This site asks a binder to cover a greasy surface hemmed in by charge. The target, a helix-turn-helix domain-containing protein from Treponema, displays leucine, isoleucine, valine and methionine side chains along its C-terminal helices, with lysines and acidic residues close beside them. Every structure and binding outcome described here is computed, not measured.

Target sequence: MNFWKKVDSELAYLGKTRKELANAMGFDAAIISFGIKRNSIPAADTALKVSRFLGVSLDYLLDMCEEENQNSKNPLNSKISEIENKLRRFSDSDLNAVLTMVKALNEKYS

The starting design is an 80-residue minibinder: SEKAKRNAELIKEAFDEVEALFMEARRLAEAQRRKGREEGIPPGSRAGRKIMMAINLIFADFLLKMLDKIEELKAKLKAQ

In silico complex, binder last:
């Protein structure tokens, strides 16, 4: 899959322009059209920043998963942060109980 | 002892409640998958991404409820 073409598709879904992305990233918008033509993938740091602007995971943009996980504005990321905060308040014994319960459910309903 | 029996009952009740929540989450997630299949929603479409988000949110909500039930159990055991 073409990375920049998938970026273009996500921009269209969000109602955003190539120029808006380029300004946010600090690069020339021509990089997007050039990347589409050449089927190029940018440096990892650039790719990650692009994924965060679009609100999707880098894995999704690279065709490594079907989930559109994103930065902190994604409702799923908000839920995950809430889960993390709750887990940080748990003792090691509480965490072991959570793991035991999850394993029991997974075994029963595998 | 009597206290140990009551604690065992509380633990079982908590697990049964979590199990019921998990089964509900599985039911809701399967309903989302069935919707996608029946409507012929293409992979990568806006509607397809919404379905996947809904499924992920269903299980994230289950995890939050499970953690709440574990905290409630801990409080009940301390009140014994």

The binder's first helix lies against the end of the target, from M101 to Y109. Its second helix runs from target Y13 past L76 and I83 to D94. Each mutant is built on and compared with the reference, the best design up to that point, which is initially the starting design.

Introduce L63F and L67R and what you get is a large decline in predicted binding. Binder L63 rests on target I83, and L67 sits among target K86, L87, F90 and V98. The mutant cannot be placed reliably. A positive charge in that mostly nonpolar pocket, next to a lysine, is a plausible cause, though the two mutations are not separated.

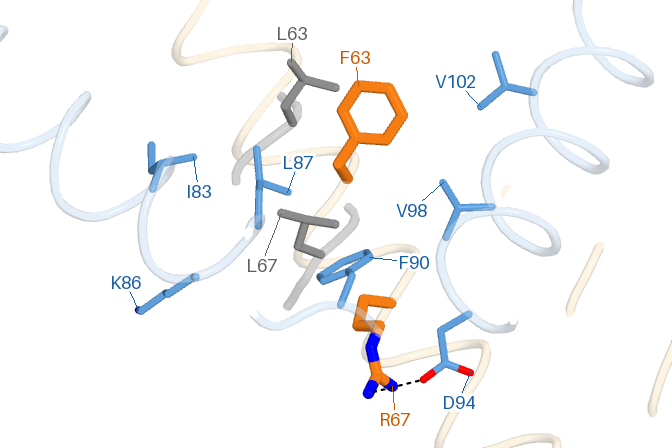
L67R and L63F near target I83, K86, L87, F90 and V98, with old side chains gray, new ones orange and target residues blue. Here and below, any dashes link polar atoms that lie close in one sampled model; the text counts only contacts that most of the models share.

For predicted binding, I70L is about neutral. Leucine touches target V98 and M101 just as isoleucine does, so this spot seems to accept either branching pattern. Some distant contacts shift without net benefit, and the reference keeps I70.

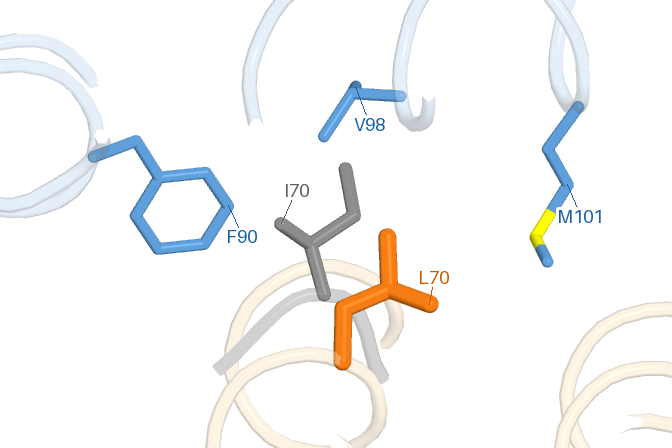
I70L beside target F90, V98 and M101.

The sequence containing N56Q is modelled to bind about as tightly as the reference. Both amides lie against target L76, and the extra methylene finds no new partner. N56 stays.

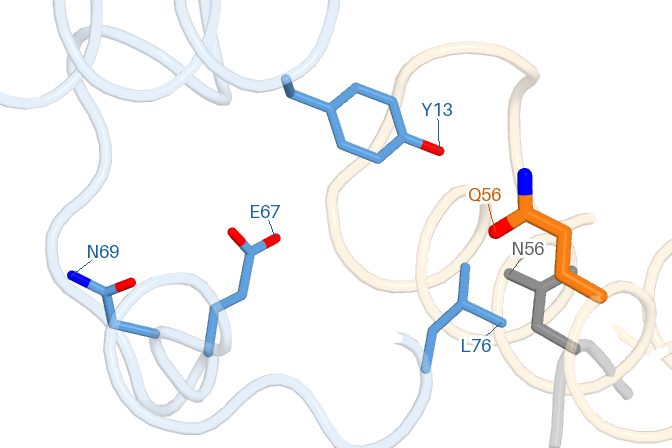
N56Q with target Y13, E67, N69 and L76.

When E19R and K74Q are evaluated together, the computed call is strongly unfavorable. Binder E19 forms a salt bridge with target K108 and a hydrogen bond to Y109, while binder K74 pairs with target D94. The mutant has no dependable binding geometry. Both ion pairs are ruled out, and the new arginine may also repel K108.

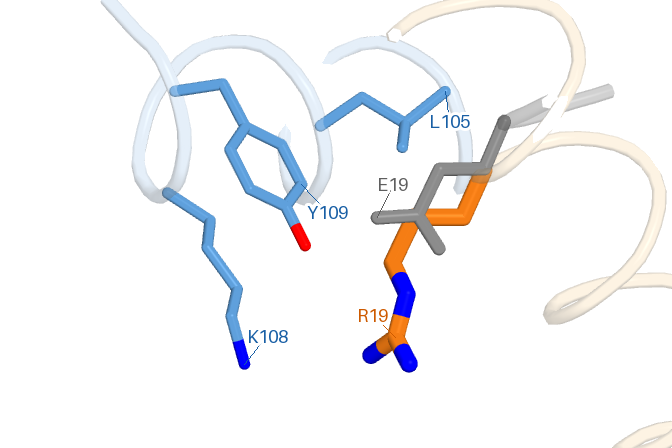
E19R beside target L105, K108 and Y109.

Introduce F22Y and L57K and predicted binding declines, leaving the binder's position uncertain. In the reference, F22 lies against target L105 and Y109, and L57 covers target P75 and L76. Each mutation brings a polar group to a nonpolar contact, so either could carry a cost for shedding water.

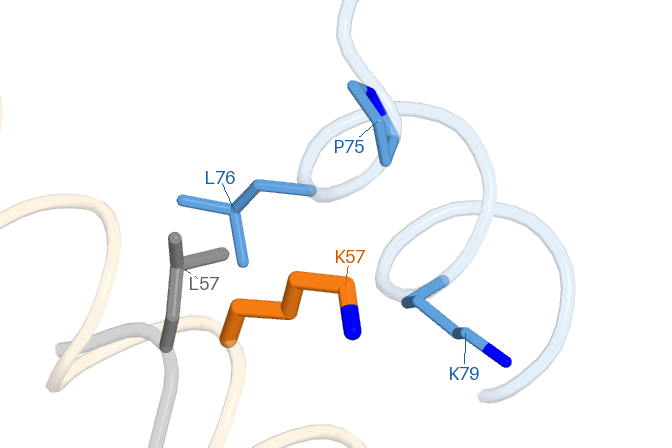
L57K near target P75, L76 and K79.

For predicted binding, the pair E19L and L67M is highly detrimental, and no trustworthy complex emerges. Leucine at binder position 19 cannot make glutamate's polar bonds to target K108 and Y109. Methionine keeps position 67 nonpolar, but may fit less well than leucine between target L87, F90 and V98. Either change could be responsible.

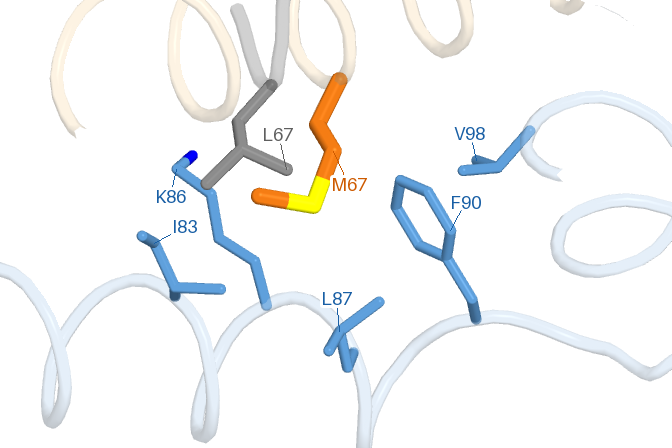
L67M among target I83, K86, L87, F90 and V98.

The sequence containing F62M and L63E is predicted to bind far more loosely, with no well-defined placement. Binder F62 only grazes target L105, whereas L63 sits directly on target I83. That makes the glutamate the likelier culprit, since a carboxylate gains little from a hydrocarbon neighbor.

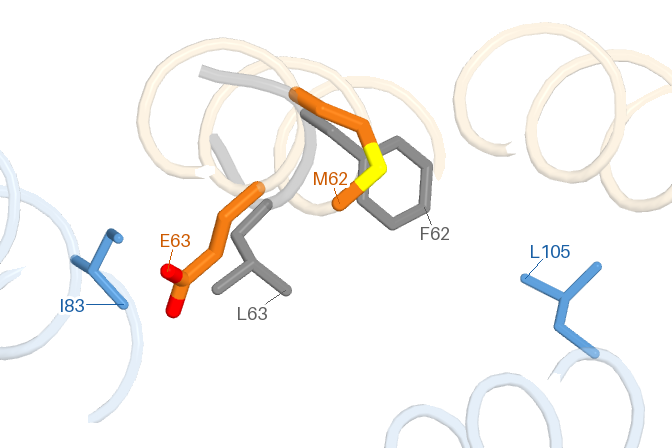
L63E and F62M with target I83 and L105, the mutant laid onto the earlier design's pose.

Evaluated together, F15W and L63I earn a favorable prediction. Tryptophan keeps phenylalanine's contacts with target A104 and L105 and also reaches M101, although binder I70 loses touch with that methionine. Isoleucine at 63 meets target I83 as leucine does. The broader ring is an appealing explanation, but it is not tested alone. This mutant becomes the reference, carrying both mutations forward.

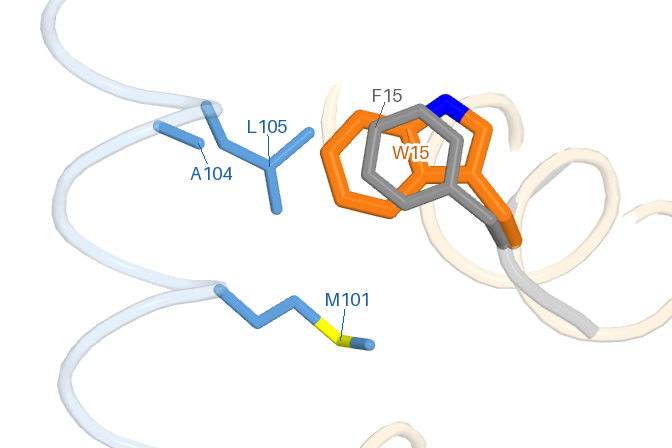
F15W against target M101, A104 and L105, the old binder laid onto the new pose.

Introduce E19P and predicted binding falls steeply, with the binder no longer reliably positioned. Proline cannot reproduce the salt bridge to target K108 or the hydrogen bond to Y109. It also lacks the backbone NH that a helix needs, so the loss may reflect a distorted first helix as well as the missing carboxylate.

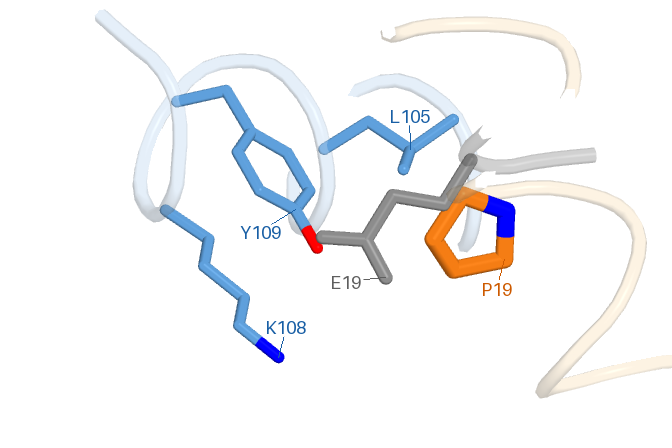
E19P beside target L105, K108 and Y109.

For modelled binding, combining W15I and F22L is very detrimental. In the reference, these two binder rings share target L105, with W15 extending to M101 and A104 and F22 to Y109. The mutant yields no credible arrangement. Its smaller aliphatic side chains presumably cover too little of the target helix, though their individual costs are unknown.

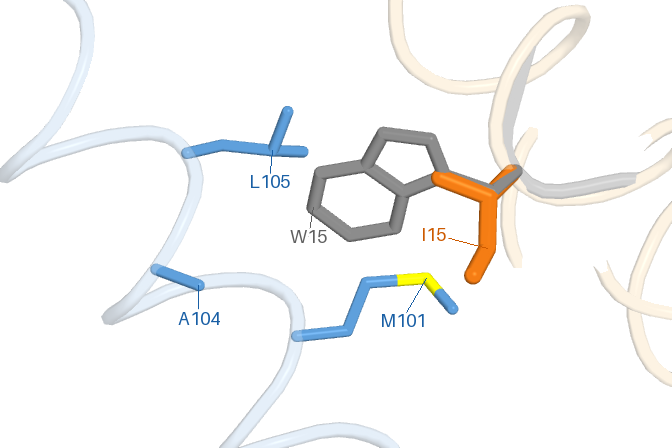
W15I with target M101, A104 and L105, the mutant laid onto the earlier design's pose.

The sequence containing M23K and I63F is predicted to bind more tightly. Lysine lies against target Y109 as methionine does, probably through its hydrocarbon stem. Phenylalanine keeps target I83 and adds V98, and binder I70 trades target F90 for M101. Better filling of the space between the target's helices may explain the gain, though the lysine could contribute. Both mutations enter the reference. Since F63 is accommodated here, L67R looks the likelier cause of the earlier decline with L63F.

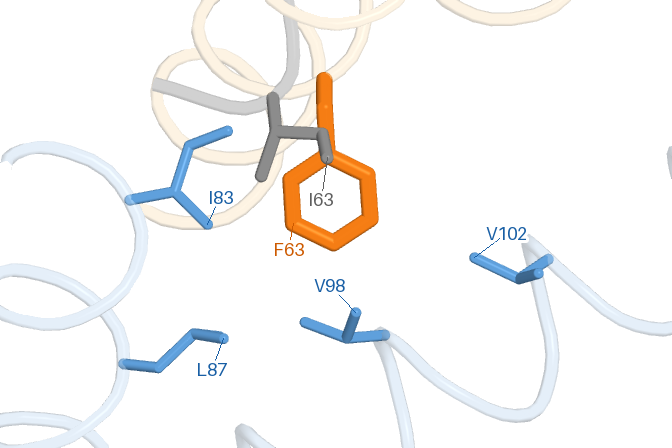
I63F among target I83, L87, V98 and V102.

R26L and L57Q are evaluated as a pair, and the computed call is neutral. Leucine at binder position 26 preserves the contact with target Y109. Glutamine at 57 keeps target L76 but lets go of P75 and K79, while small contacts appear elsewhere. Both positions seem to have some latitude, unless the effects cancel. The reference is unchanged.

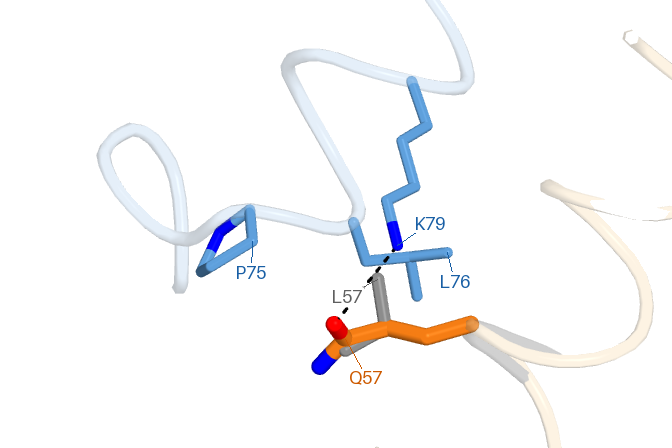
L57Q near target P75, L76 and K79, the old binder laid onto the new pose.

Introduce M66L and L67Y and the result is a large predicted loss of binding, without a reliable model of the complex. Binder M66 lies across target M101 and V102, and leucine has less reach. Tyrosine brings bulk and a hydroxyl to the pocket lined by target L87, F90 and V98. Either could spoil the fit.

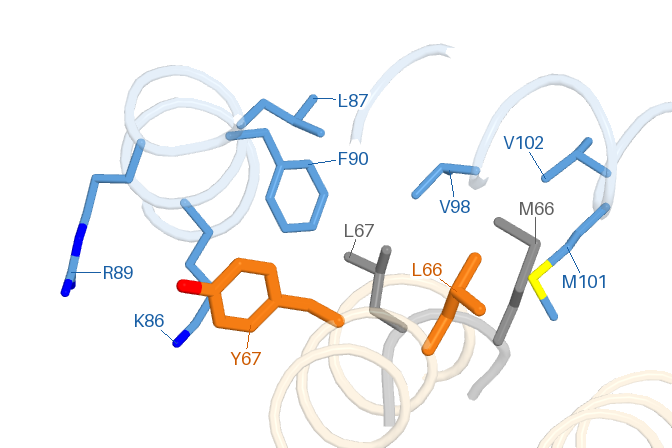
L67Y and M66L with target K86, L87, F90, V98, M101 and V102.

For predicted binding, L57M together with L64F is detrimental. Methionine at binder position 57 holds target P75 and L76 but loses K79. Phenylalanine at 64 meets the same target residues as leucine, E82, I83 and K86, so its added bulk brings no new partner. These modest differences do not clearly explain the decline.

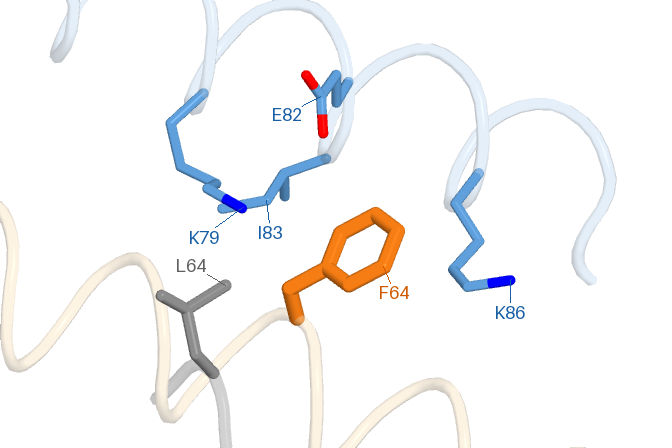
L64F beside target K79, E82, I83 and K86.

The sequence containing L64F and I70L is expected to bind more loosely. Here the ring adds target K79 to its neighbors, and L70 keeps target V98 and M101. Because I70L alone is about neutral in the starting design, suspicion falls on L64F. A rigid ring may suit this charged rim poorly, even when it touches more of it.

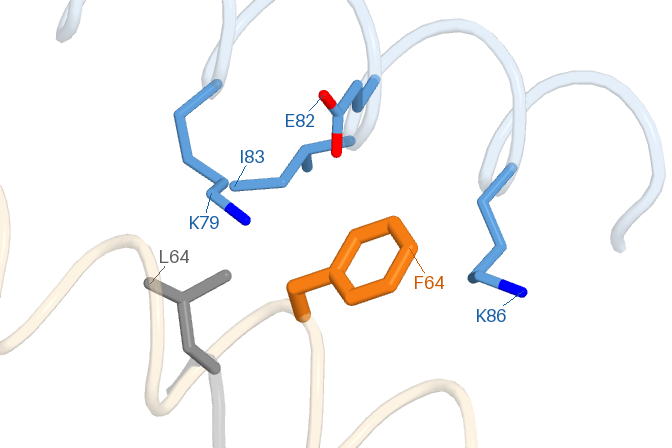
L64F against target K79, E82, I83 and K86.

K74S is evaluated alone, and the predicted effect is favorable. The salt bridge to target D94 gives way to a hydrogen bond with the same residue. Binder I70 gains target D94 and A97, and farther off, binder K50 meets target Y13. The short serine may let the helix settle closer while still satisfying the aspartate. S74 joins the reference.

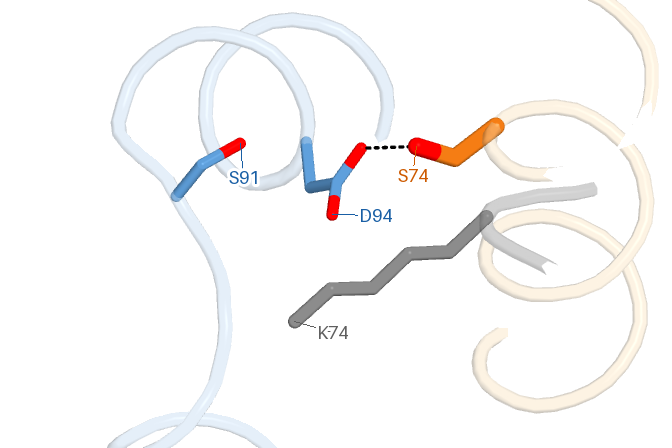
K74S near target S91 and D94.

Introduce L67F and S74P and computed binding weakens. Phenylalanine keeps all of leucine's target neighbors and adds I83, but binder F63 loses I83, which suggests that the rings compete for space. Proline gives up the hydrogen bond to target D94, makes no lasting contact in its place and may disturb the helix. Both are plausible contributors.

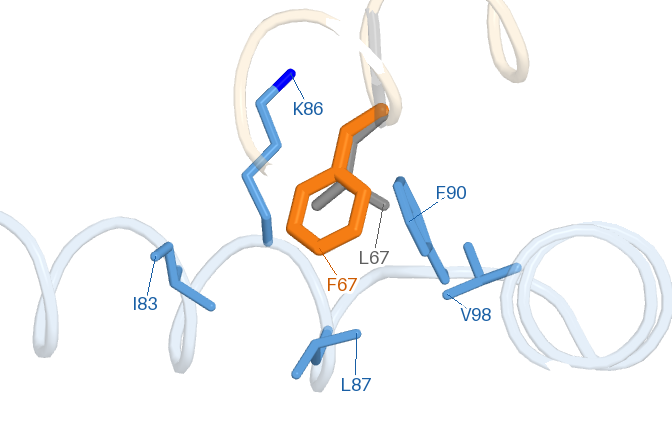
L67F among target I83, K86, L87, F90 and V98.

For predicted binding, V18F is strongly detrimental. Both side chains touch target M101, but with phenylalanine present, binder I70 loses that residue while binder F63 picks up target V98. The contacts alone hardly account for so large a drop. Crowding is a reasonable inference, since binder W15 and M66 also converge on M101.

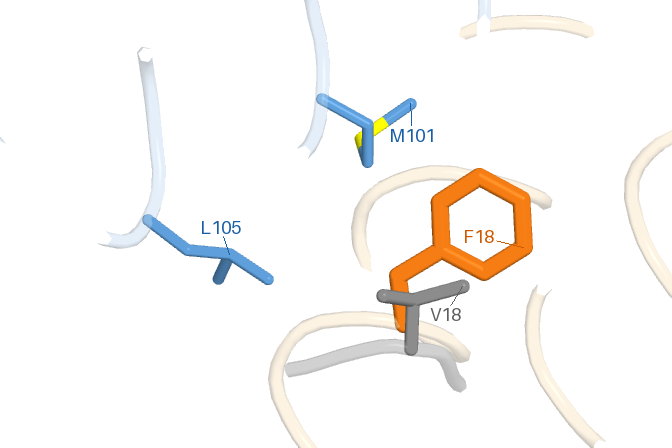
V18F beside target M101 and L105.

The sequence containing E19L and L64I is modelled to bind more loosely. Leucine at binder position 19 lies against target K108 and Y109, but the salt bridge and hydrogen bond are gone. Isoleucine at 64 exchanges target K86 for K79 while keeping E82 and I83. The missing polar bonds fit the other declines involving position 19, though L64I may share the blame.

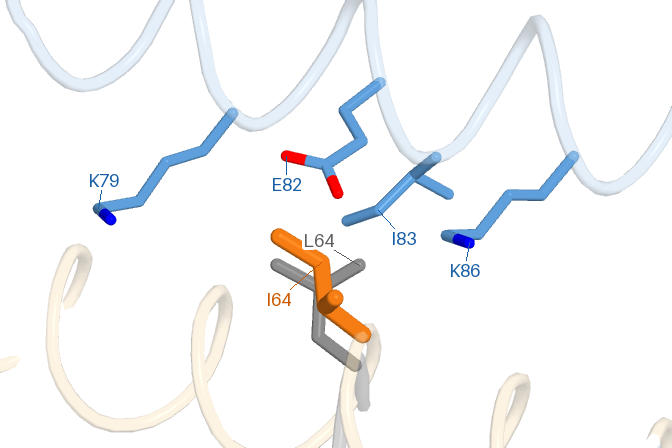
L64I with target K79, E82, I83 and K86.

The best design overall carries F15W, M23K, L63F and K74S. It is predicted to bind far better than the starting design, and its modelled interface is confident.

Final sequence: SEKAKRNAELIKEAWDEVEALFKEARRLAEAQRRKGREEGIPPGSRAGRKIMMAINLIFADFFLKMLDKIEELSAKLKAQ

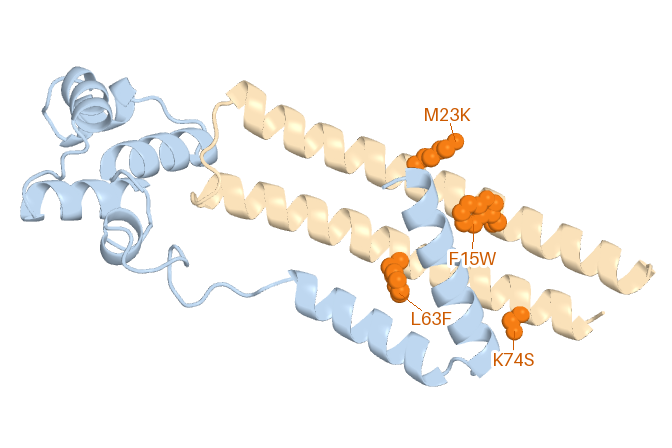
The whole final complex, target pale blue and binder pale orange, with side chains that differ from the start as orange spheres.

The predictions favor a nonpolar core with side chains of well-matched size. On the binder's first helix, that means aromatic rings at 15 and 22 over target L105, and a small valine at 18 against M101. On the second, it means phenylalanine at 63 by target I83, leucine at 64 on the rim, methionine at 66 over M101 and V102, and leucine at 67 among L87, F90 and V98. Every mutant replacing L64 or L67 is predicted to be worse, although each carries another mutation too. Position 70 appears to accept isoleucine or leucine, and positions 23, 26, 56 and 57 allow some variation.

Around that core, the models favor glutamate at binder position 19 for target K108 and Y109, and serine at 74 for target D94. Binder D61 and D68 pair with target K79 and K86, and binder R46 and R49 with target E10 and E68, but none of these is mutated, so their worth is untested. The predictions argue against charge at binder positions 63 and 67, rings at 18, 64 and 67, shrinking the aromatics at 15 and 22 together, and proline within the contacting helices.